# A minibinder against a gluconate 2-dehydrogenase subunit 3 family protein

A tryptophan on one of the target's helices marked this site, its broad ring touched by both helices of the starting 64-residue minibinder. To one side lay a patch rich in phenylalanine, and farther off a polar stretch of lysine, asparagine, arginine and threonine. The target was a bacterial protein of the gluconate 2-dehydrogenase subunit 3 family. All structures and effects on binding described here were computed, and none was measured at the bench.

Target sequence: MNPSRRNFIKTIAVGMLGKGLISSFPFQAFGETEKFEDGFEIQKGFKVFNRETQKSMEALADTLVPGAKKLGIRQIFMDNISKDPGAAGFFDAGFWNLDTISKTRFKKPFYALEKKEEKEEVINHVSVKNRTFFKQFRETVINLYYTHPEVWKKLSYNGPPQPRGFMDYSSPPKV

Starting binder: MTEKEREAIVITLFLIQFVLKITLEKLEELKKTGINKEEIQKAIEIVKKAMEENLEAIEDVDDQ

The two are predicted to dock like this:
């Protein structure tokens, strides 16, 4: 009897876990933020965060932390992950999953969803069914947003903001 | 299964997804050359199916 599909995937995962591939990548890919318009290489021939992925990353970040897009979260996030090839690969795969879920439900990648309800449904699904990716991305975006100098100016003037929608999206779906 | 073990399996499945996605993008690049297009398209569909199955595996494990 063949292993179940789940056990088969786990077996492939162990055999394909290339610590040398990910951990040996140069940490600093290219340095200039605007050089990431079509992604960046984490190894020769291995490009991550293409234009579409960056759009969905920006859209998710702005949905979780309103104002993140205006702050330039796309460039800020790209600068952050370009220095960490392992994180870049992890998040790139996670955004493929996000976009696949979005396309399955609404026939559009996440960035192209125009209705708030559609975004909420995809986010609610990912927050439960891909919760490791969702948690890591949320924490990264919050950290990048609240350490930004312009946000620090607002914190000093208005007190600490708390993104309410962020908490709502972390709840499991209920029937 | 412990939460630590679950997270380790999930991270591994994301690494597999990354490797599969890079493979898919390389196949799409090769398809643009026009050489062996039908065979390359078959490989693309196989890799896409593997990625969808891997996403299901992530959802099964990361739901806990």
């Amino acid at each position: 009897m063949n292993p179940s599909r789940r056990n088969f995937i786990k077996t492939i995962a162990v055999g394909m876990l290339g610590k040398g591939l990910i951990s040996s990548f140069p940490f600093q890919a290219f340095g200039e933020t605007e050089k990431f318009e079509d992604g960046f290489e984490i190894q020769k021939g291995f490009k991550v965060f293409n234009r579409e992925t960056q759009k969905s990353m920006e859209a998710l970040a702005d949905t979780l932390v309103p104002g993140a897009k205006k702050l330039g979260i796309r460039q800020i996030f790209m600068d952050n992950i370009s220095k960490d090839p392992g994180a870049a690969g992890f998040f790139d795969a996670g955004f493929w999953n996000l976009d696949t879920i979005s396309k399955t439900r609404f026939k559009k990648p996440f960035y192209a969803l125009e209705k708030k309800e559609e975004k909420e449904e995809v986010i609610n699904h990912v927050s439960v069914k891909n919760r490791t990716f969702f948690k890591q991305f949320r924490e990264t975006v919050i950290n990048l947003y609240y350490t930004h100098p312009e946000v620090w100016k607002k914190l000093s003037y208005n007190g600490p903001p708390q993104p309410r929608g962020f908490m709502d999206y972390s709840s499991p779906p209920k029937v | 299964m412990t939460e630590k073990e679950r997270e380790a399996i999930v991270i591994t499945l994301f690494l597999i997804q990354f490797v599969l996605k890079i493979t898919l993008e390389k196949l799409e690049e090769l398809k643009k050359t026009g050489i062996n297009k039908e065979e390359i398209q078959k490989a693309i569909e196989i890799v896409k199916k593997a990625m969808e199955e891997n996403l299901e595996a992530i959802e099964d494990v990361d739901d806990q």

Each candidate was built on the parent, meaning the best design up to that point, and compared with it.

## The binder's acidic residues and the target's basic stretch

The first candidate combined E3D and L13E in helix 1. Binder Glu3 had formed a salt bridge with target Arg131, while Leu13 had no lasting contact. The predicted effect on binding was a probable wash, and the parent was kept. Neither new residue held on to the target, the pose shifted, and binder Ile11 left target Phe90. The salt bridge therefore seemed dispensable.

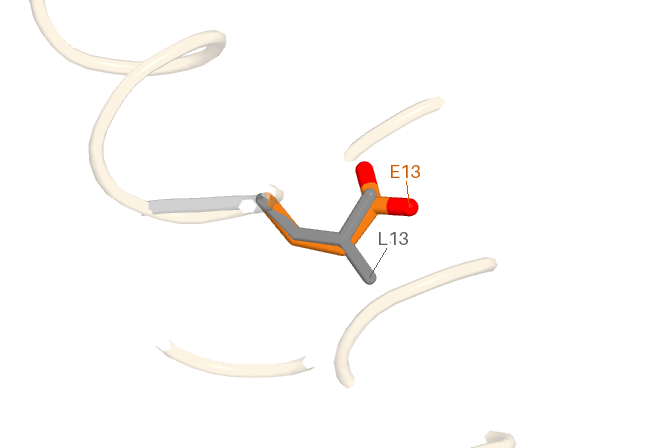
L13E, with the old side chain gray and the new one orange; target residues, blue in these close-ups, were too distant to be drawn. Each close-up shows one of several predicted models, with close polar atoms joined by dashes; a bond that most other predictions lack is treated as absent in the text.

D62S altered the binder's tail, where Asp62 had rested against target Asn130, Arg131 and Thr132, hydrogen bonding to the backbone of the latter two and to the threonine side chain. What D62S did to predicted binding was weaken it severely. The binder could no longer be placed reliably. Serine was probably too short, and too limited as an acceptor, to replace the carboxylate.

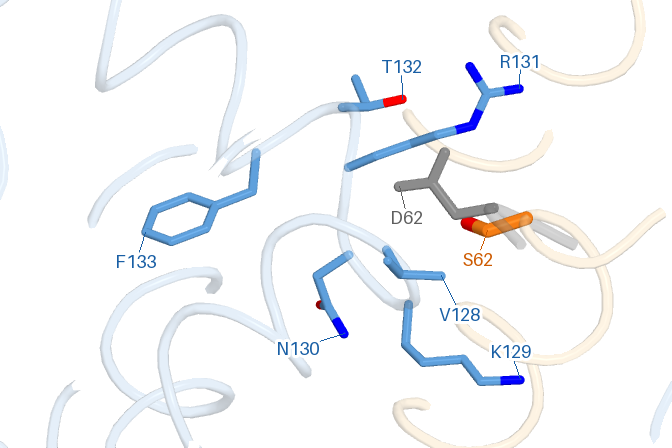
D62S laid onto the parent's pose, beside target residues Val128 through Phe133.

E59L replaced a helix 2 glutamate that had hydrogen bonded to target His125 and lain against Lys129. Given E59L, the model expected greatly diminished binding, and it found no dependable pose. Leucine cannot accept a hydrogen bond or complement a nearby lysine's charge, and either loss may have mattered.

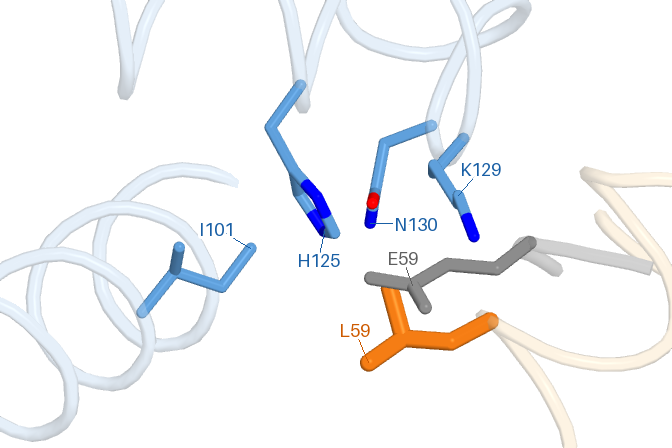
E59L with target Ile101, His125, Lys129 and Asn130.

E53Q and D62Y came together, the first at a binder position without steady contact, the second at the aspartate bonded to target Arg131 and Thr132. This variant showed far poorer predicted binding, with no trustworthy placement. A bulky ring in place of the carboxylate was the likelier cause, although E53Q was not tested separately.

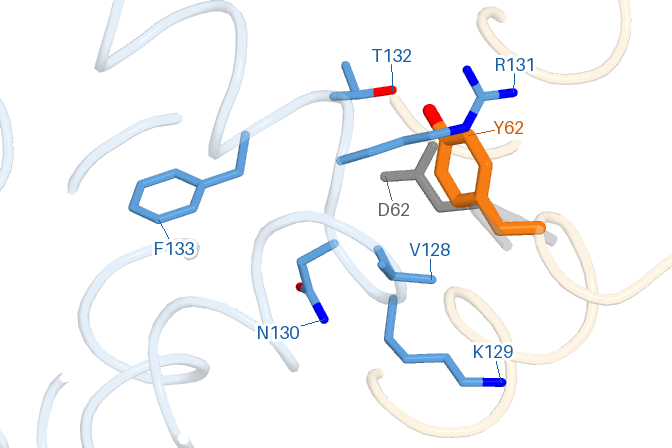
D62Y laid onto the parent's pose, beside target residues Val128 through Phe133.

## Packing against target Trp96 and Thr132

M51I changed the helix 2 methionine that had leaned on target Trp96. Once it was made, the binder was predicted to grip far more loosely than the parent, and its position became uncertain. Isoleucine branches close to the backbone, so it may have fitted poorly where flexible methionine could bend around the ring.

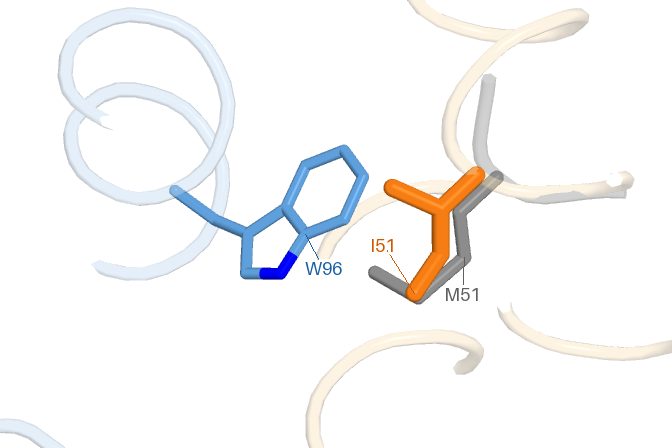
M51I laid onto the parent's pose, next to target Trp96.

V10I added a carbon to the helix 1 valine that had touched target Thr132. Following this substitution, the binder was expected to bind more tightly, and the candidate became the parent. Ile10 still met Thr132, while binder Ile11 moved from target Phe90 to Met16. The larger side chain perhaps filled the space better and adjusted how the helix sat.

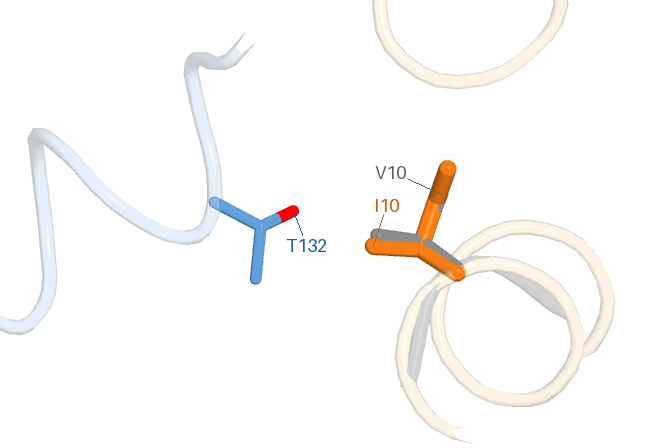
V10I with target Thr132, the old binder laid onto the new pose.

## The tail and the faces of the helices

Q64M changed the binder's terminal glutamine, which in this parent lay against target Arg131. The computed effect was a probable impairment, and a large one. Met64 only grazed the arginine, and binder Ile11 lost target Met16. A polar end may suit this charged neighborhood, though these modest changes hardly explained the size of the drop.

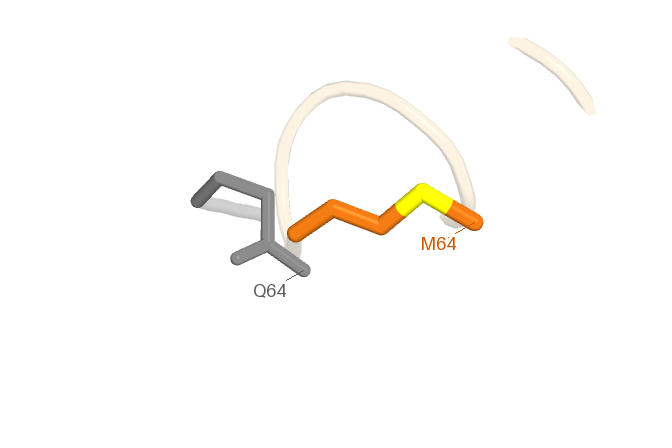
Q64M, the old binder laid onto the new pose, with no target residue near enough to draw.

L55K put a charge on helix 2, where Leu55 had nestled against target Asn97, Thr100 and Ile101. What it did to modelled binding was weaken it sharply, leaving no credible pose. Lysine would probably have had to shed water in a partly nonpolar spot with no acidic partner.

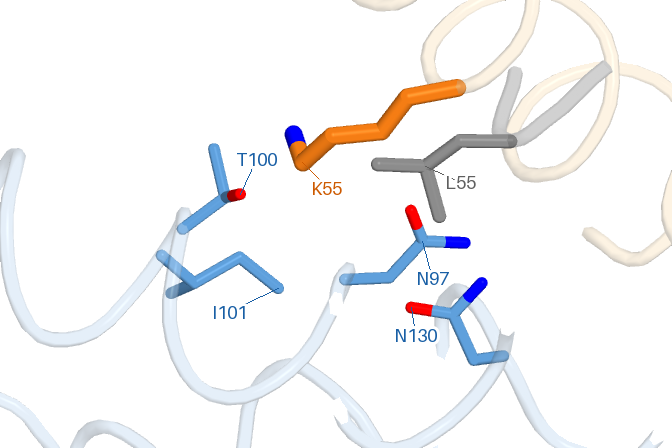
L55K with target Asn97, Thr100, Ile101 and Asn130.

A8V and I11F enlarged two helix 1 residues. Binder Ala8 had no regular partner, whereas Ile11 had touched target Ile12, Met16 and Leu17. Given the pair, the model expected essentially unaltered binding, so neither was carried forward. Val8 stayed clear of the target, and Phe11 reached target Phe90 and Thr132 in a shifted pose. One packing arrangement had apparently been traded for another of similar worth.

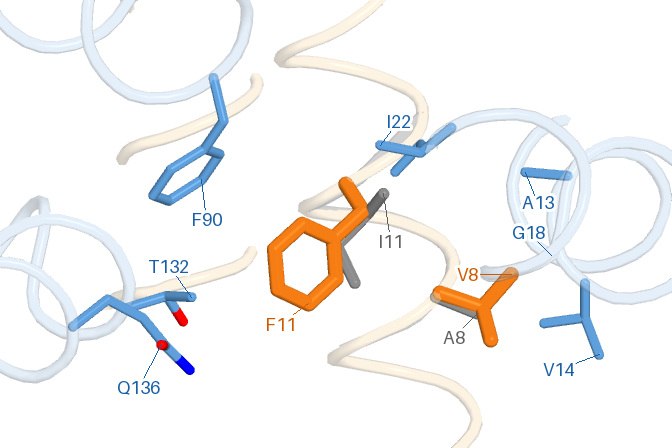
I11F and A8V in the new pose, with target residues including Ala13, Ile22, Phe90 and Thr132.

L55N exchanged the binder leucine on target Asn97, Thr100 and Ile101 for a neutral amide. The variant showed much poorer computed binding and could not be positioned with confidence. Since asparagine carries no charge, loss of the nonpolar surface offered a common explanation for this result and that of lysine.

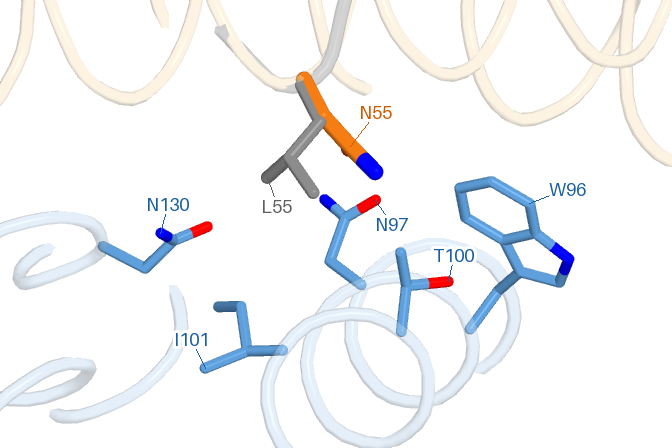
L55N laid onto the parent's pose, with target Trp96, Asn97, Thr100, Ile101 and Asn130.

E59D and D62I were made together. In this parent, binder Glu59 had hydrogen bonded to target His125 and Asn130 and touched Lys129, and Asp62 had added a salt bridge with target Arg131 to its hydrogen bonds. Once both were made, the predicted grip was far looser than the parent's. No reliable pose emerged. Isoleucine removed the carboxylate at 62 and aspartate shortened the reach at 59, but their shares of the loss could not be separated.

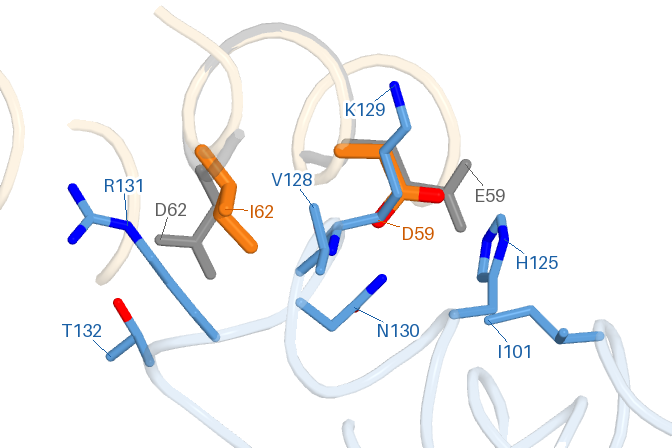
D62I and E59D laid onto the parent's pose, with target residues including His125, Lys129, Asn130, Arg131 and Thr132.

Q64W placed a large ring at the binder's end, where glutamine had met target Arg131. Following Q64W, the binder was expected to bind much less tightly, and its placement was unresolved. Tryptophan can stack on arginine, but this result and the methionine one both suggested that a nonpolar residue was unwelcome here.

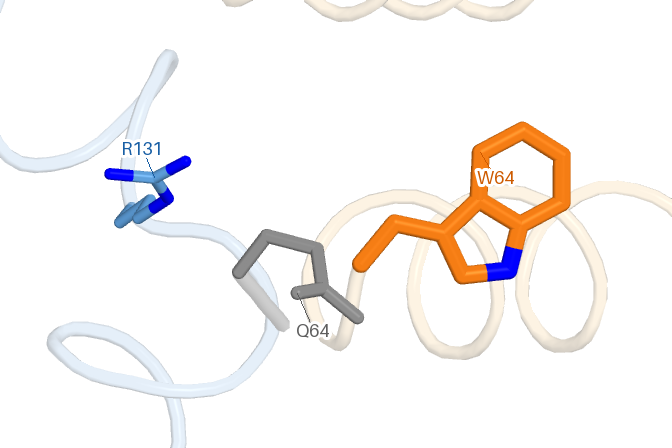
Q64W laid onto the parent's pose, beside target Arg131.

F18I and D62E altered separate regions. Binder Phe18 had covered target Ile42, Val48 and Gly89, while Asp62 had held the stretch from target Asn130 to Thr132. The prediction was a probable wash, and the parent stayed. Glu62 preserved the hydrogen bonds and the Arg131 salt bridge, which supported the idea that this position needed a carboxylate. Ile18 retained only Gly89, binder Gln17 lost target Trp96, and binder Glu25 gained target Phe46. Gains and losses may have cancelled.

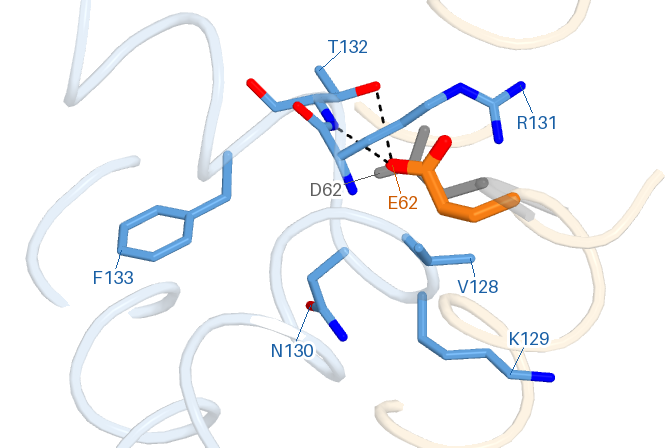
D62E with target residues Val128 through Phe133.

L55E brought an acid to the binder position that had sat against target Asn97, Thr100 and Ile101. Its effect on predicted binding was to weaken it greatly, with no convincing pose. Positive, neutral and negative polar side chains had now fared alike, pointing to a need for hydrophobic packing at 55.

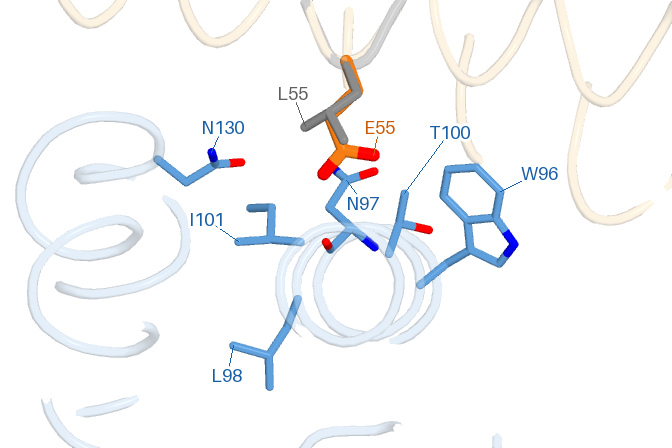
L55E laid onto the parent's pose, with target residues including Trp96, Asn97, Thr100 and Ile101.

## Around the target helix from Phe90 to Asn97

F14Y added a hydroxyl to the helix 1 ring that had lain among target Phe90, Ala93, Gly94 and Phe133. Given F14Y, the model expected improved binding, and it joined V10I in the parent. Tyr14 kept steady contact only with Phe90. Binder Ile11 lost target Met16, and the backbone of binder Asp62 lost its hydrogen bond to target Arg131. Binder Arg6 also no longer sat close to that arginine, possibly easing repulsion, but the contacts did not clearly explain the gain.

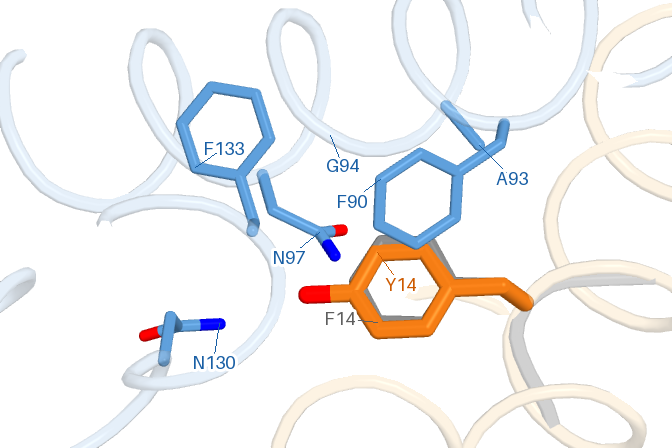
F14Y in the new pose, with target Phe90, Ala93, Gly94, Asn97, Asn130 and Phe133.

E28I replaced a helix 1 glutamate that had no persistent contact with the target. The variant showed about the same predicted binding and was not adopted. Ile28 likewise stayed off the interface, which probably accounted for the indifference, although a hydrogen bond appeared between the backbones of binder Asp62 and target Arg131.

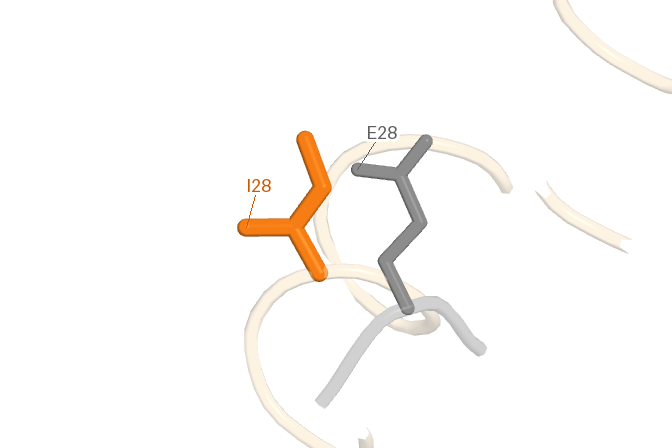
E28I, with no target residue within drawing distance.

Q17W and M51L changed two binder residues that had both touched target Trp96. Gln17 had also met target Ala93 and hydrogen bonded to Asn97. With both in place, the modelled grip was much looser than the parent's, and no pose was well supported. Tryptophan may have crowded the site while giving up the amide's hydrogen bond, or leucine may have fitted badly at 51, as isoleucine seemed to.

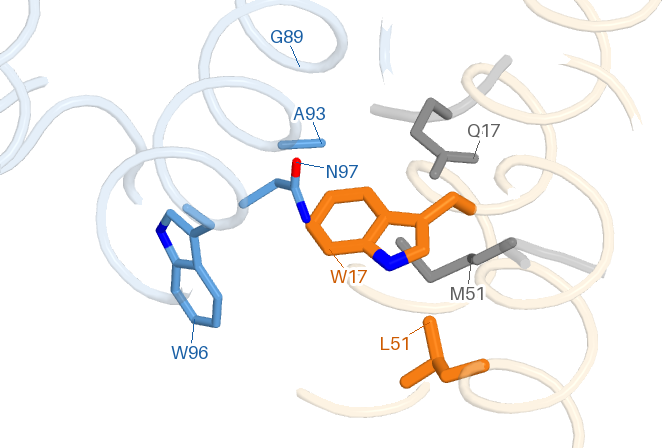
Q17W and M51L with target Gly89, Ala93, Trp96 and Asn97.

M51A and D63S shortened the binder's methionine on target Trp96 and its tail aspartate, which had formed a salt bridge with target Lys129. Following these substitutions, the binder was predicted to bind more tightly, and both passed into the parent. Ala51 still touched Trp96, and Ser63 touched Lys129 without the bridge. Binder Leu24 now reached Trp96, binder Lys26 reached target Phe46, and the backbones of binder Asp62 and target Arg131 were hydrogen bonded. Small, helix-friendly alanine may have allowed a closer approach than the bulkier residues tried at 51, but neither substitution could be credited alone.

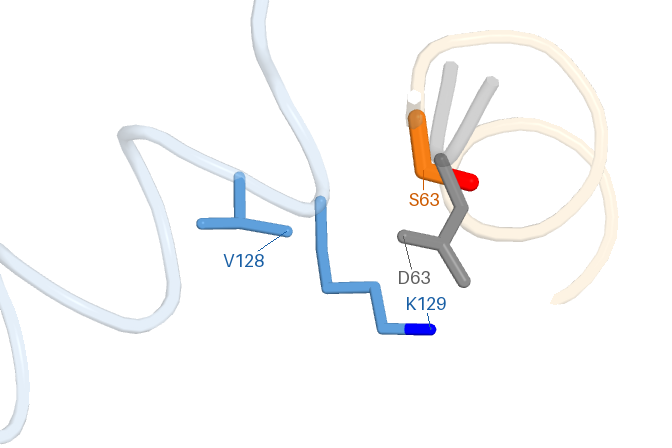
D63S with target Val128 and Lys129, the old binder laid onto the new pose.

Y14N removed the binder ring that, in this parent, had rested on target Phe90 and Phe133. The computed outcome was a probable impairment, so tyrosine was retained. Asn14 touched only Phe90, and the pose shifted. Binder Arg6 again approached target Arg131, binder Lys26 left target Phe46, binder Ser63 gained target Val128, and the backbone bonding of binder Asp62 rearranged. The small amide probably could not fill a space suited to an aromatic ring.

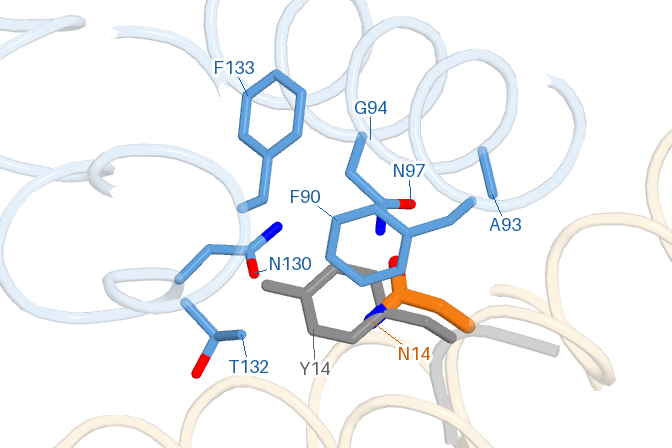
Y14N with target residues including Phe90, Ala93, Gly94, Asn97 and Phe133.

## The interface as a whole

The best design carried V10I, F14Y, M51A and D63S. It was predicted to bind far better than the starting binder, with a confidently modelled interface.

Final binder: MTEKEREAIIITLYLIQFVLKITLEKLEELKKTGINKEEIQKAIEIVKKAAEENLEAIEDVDSQ

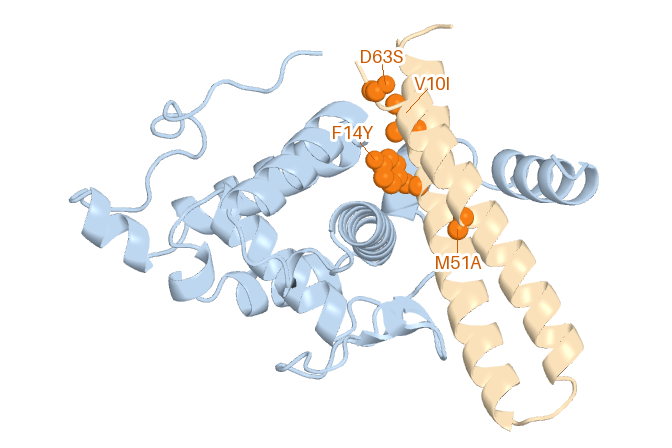
The final complex, with the target pale blue, the binder pale orange and the side chains that differ from the start as orange spheres.

On helix 1, the predictions favored isoleucine over valine at 10, against target Thr132, and an aromatic ring at 14, against target Phe90 and Phe133, with tyrosine the best of those tried. Binder Phe18 lay among target Phe25, Phe27, Ile42, Val48 and Gly89, though isoleucine was tolerated there alongside D62E. Binder Gln17 kept its hydrogen bond to target Asn97, and binder Lys21 its salt bridge to target Asp92, but neither was tested alone.

On helix 2 and the tail, they favored nonpolar leucine at 55, glutamate at 59 within reach of target His125, and a carboxylate at 62 to engage the backbone of target Arg131 and Thr132. Alanine at 51, beside target Trp96, and serine at 63 were favored as a pair. The choices they argued against were a small polar residue at 14, isoleucine at 51, Trp17 together with Leu51, polar or charged side chains at 55, removal of the acid at 59 or 62, and large nonpolar replacements for the binder's Gln64.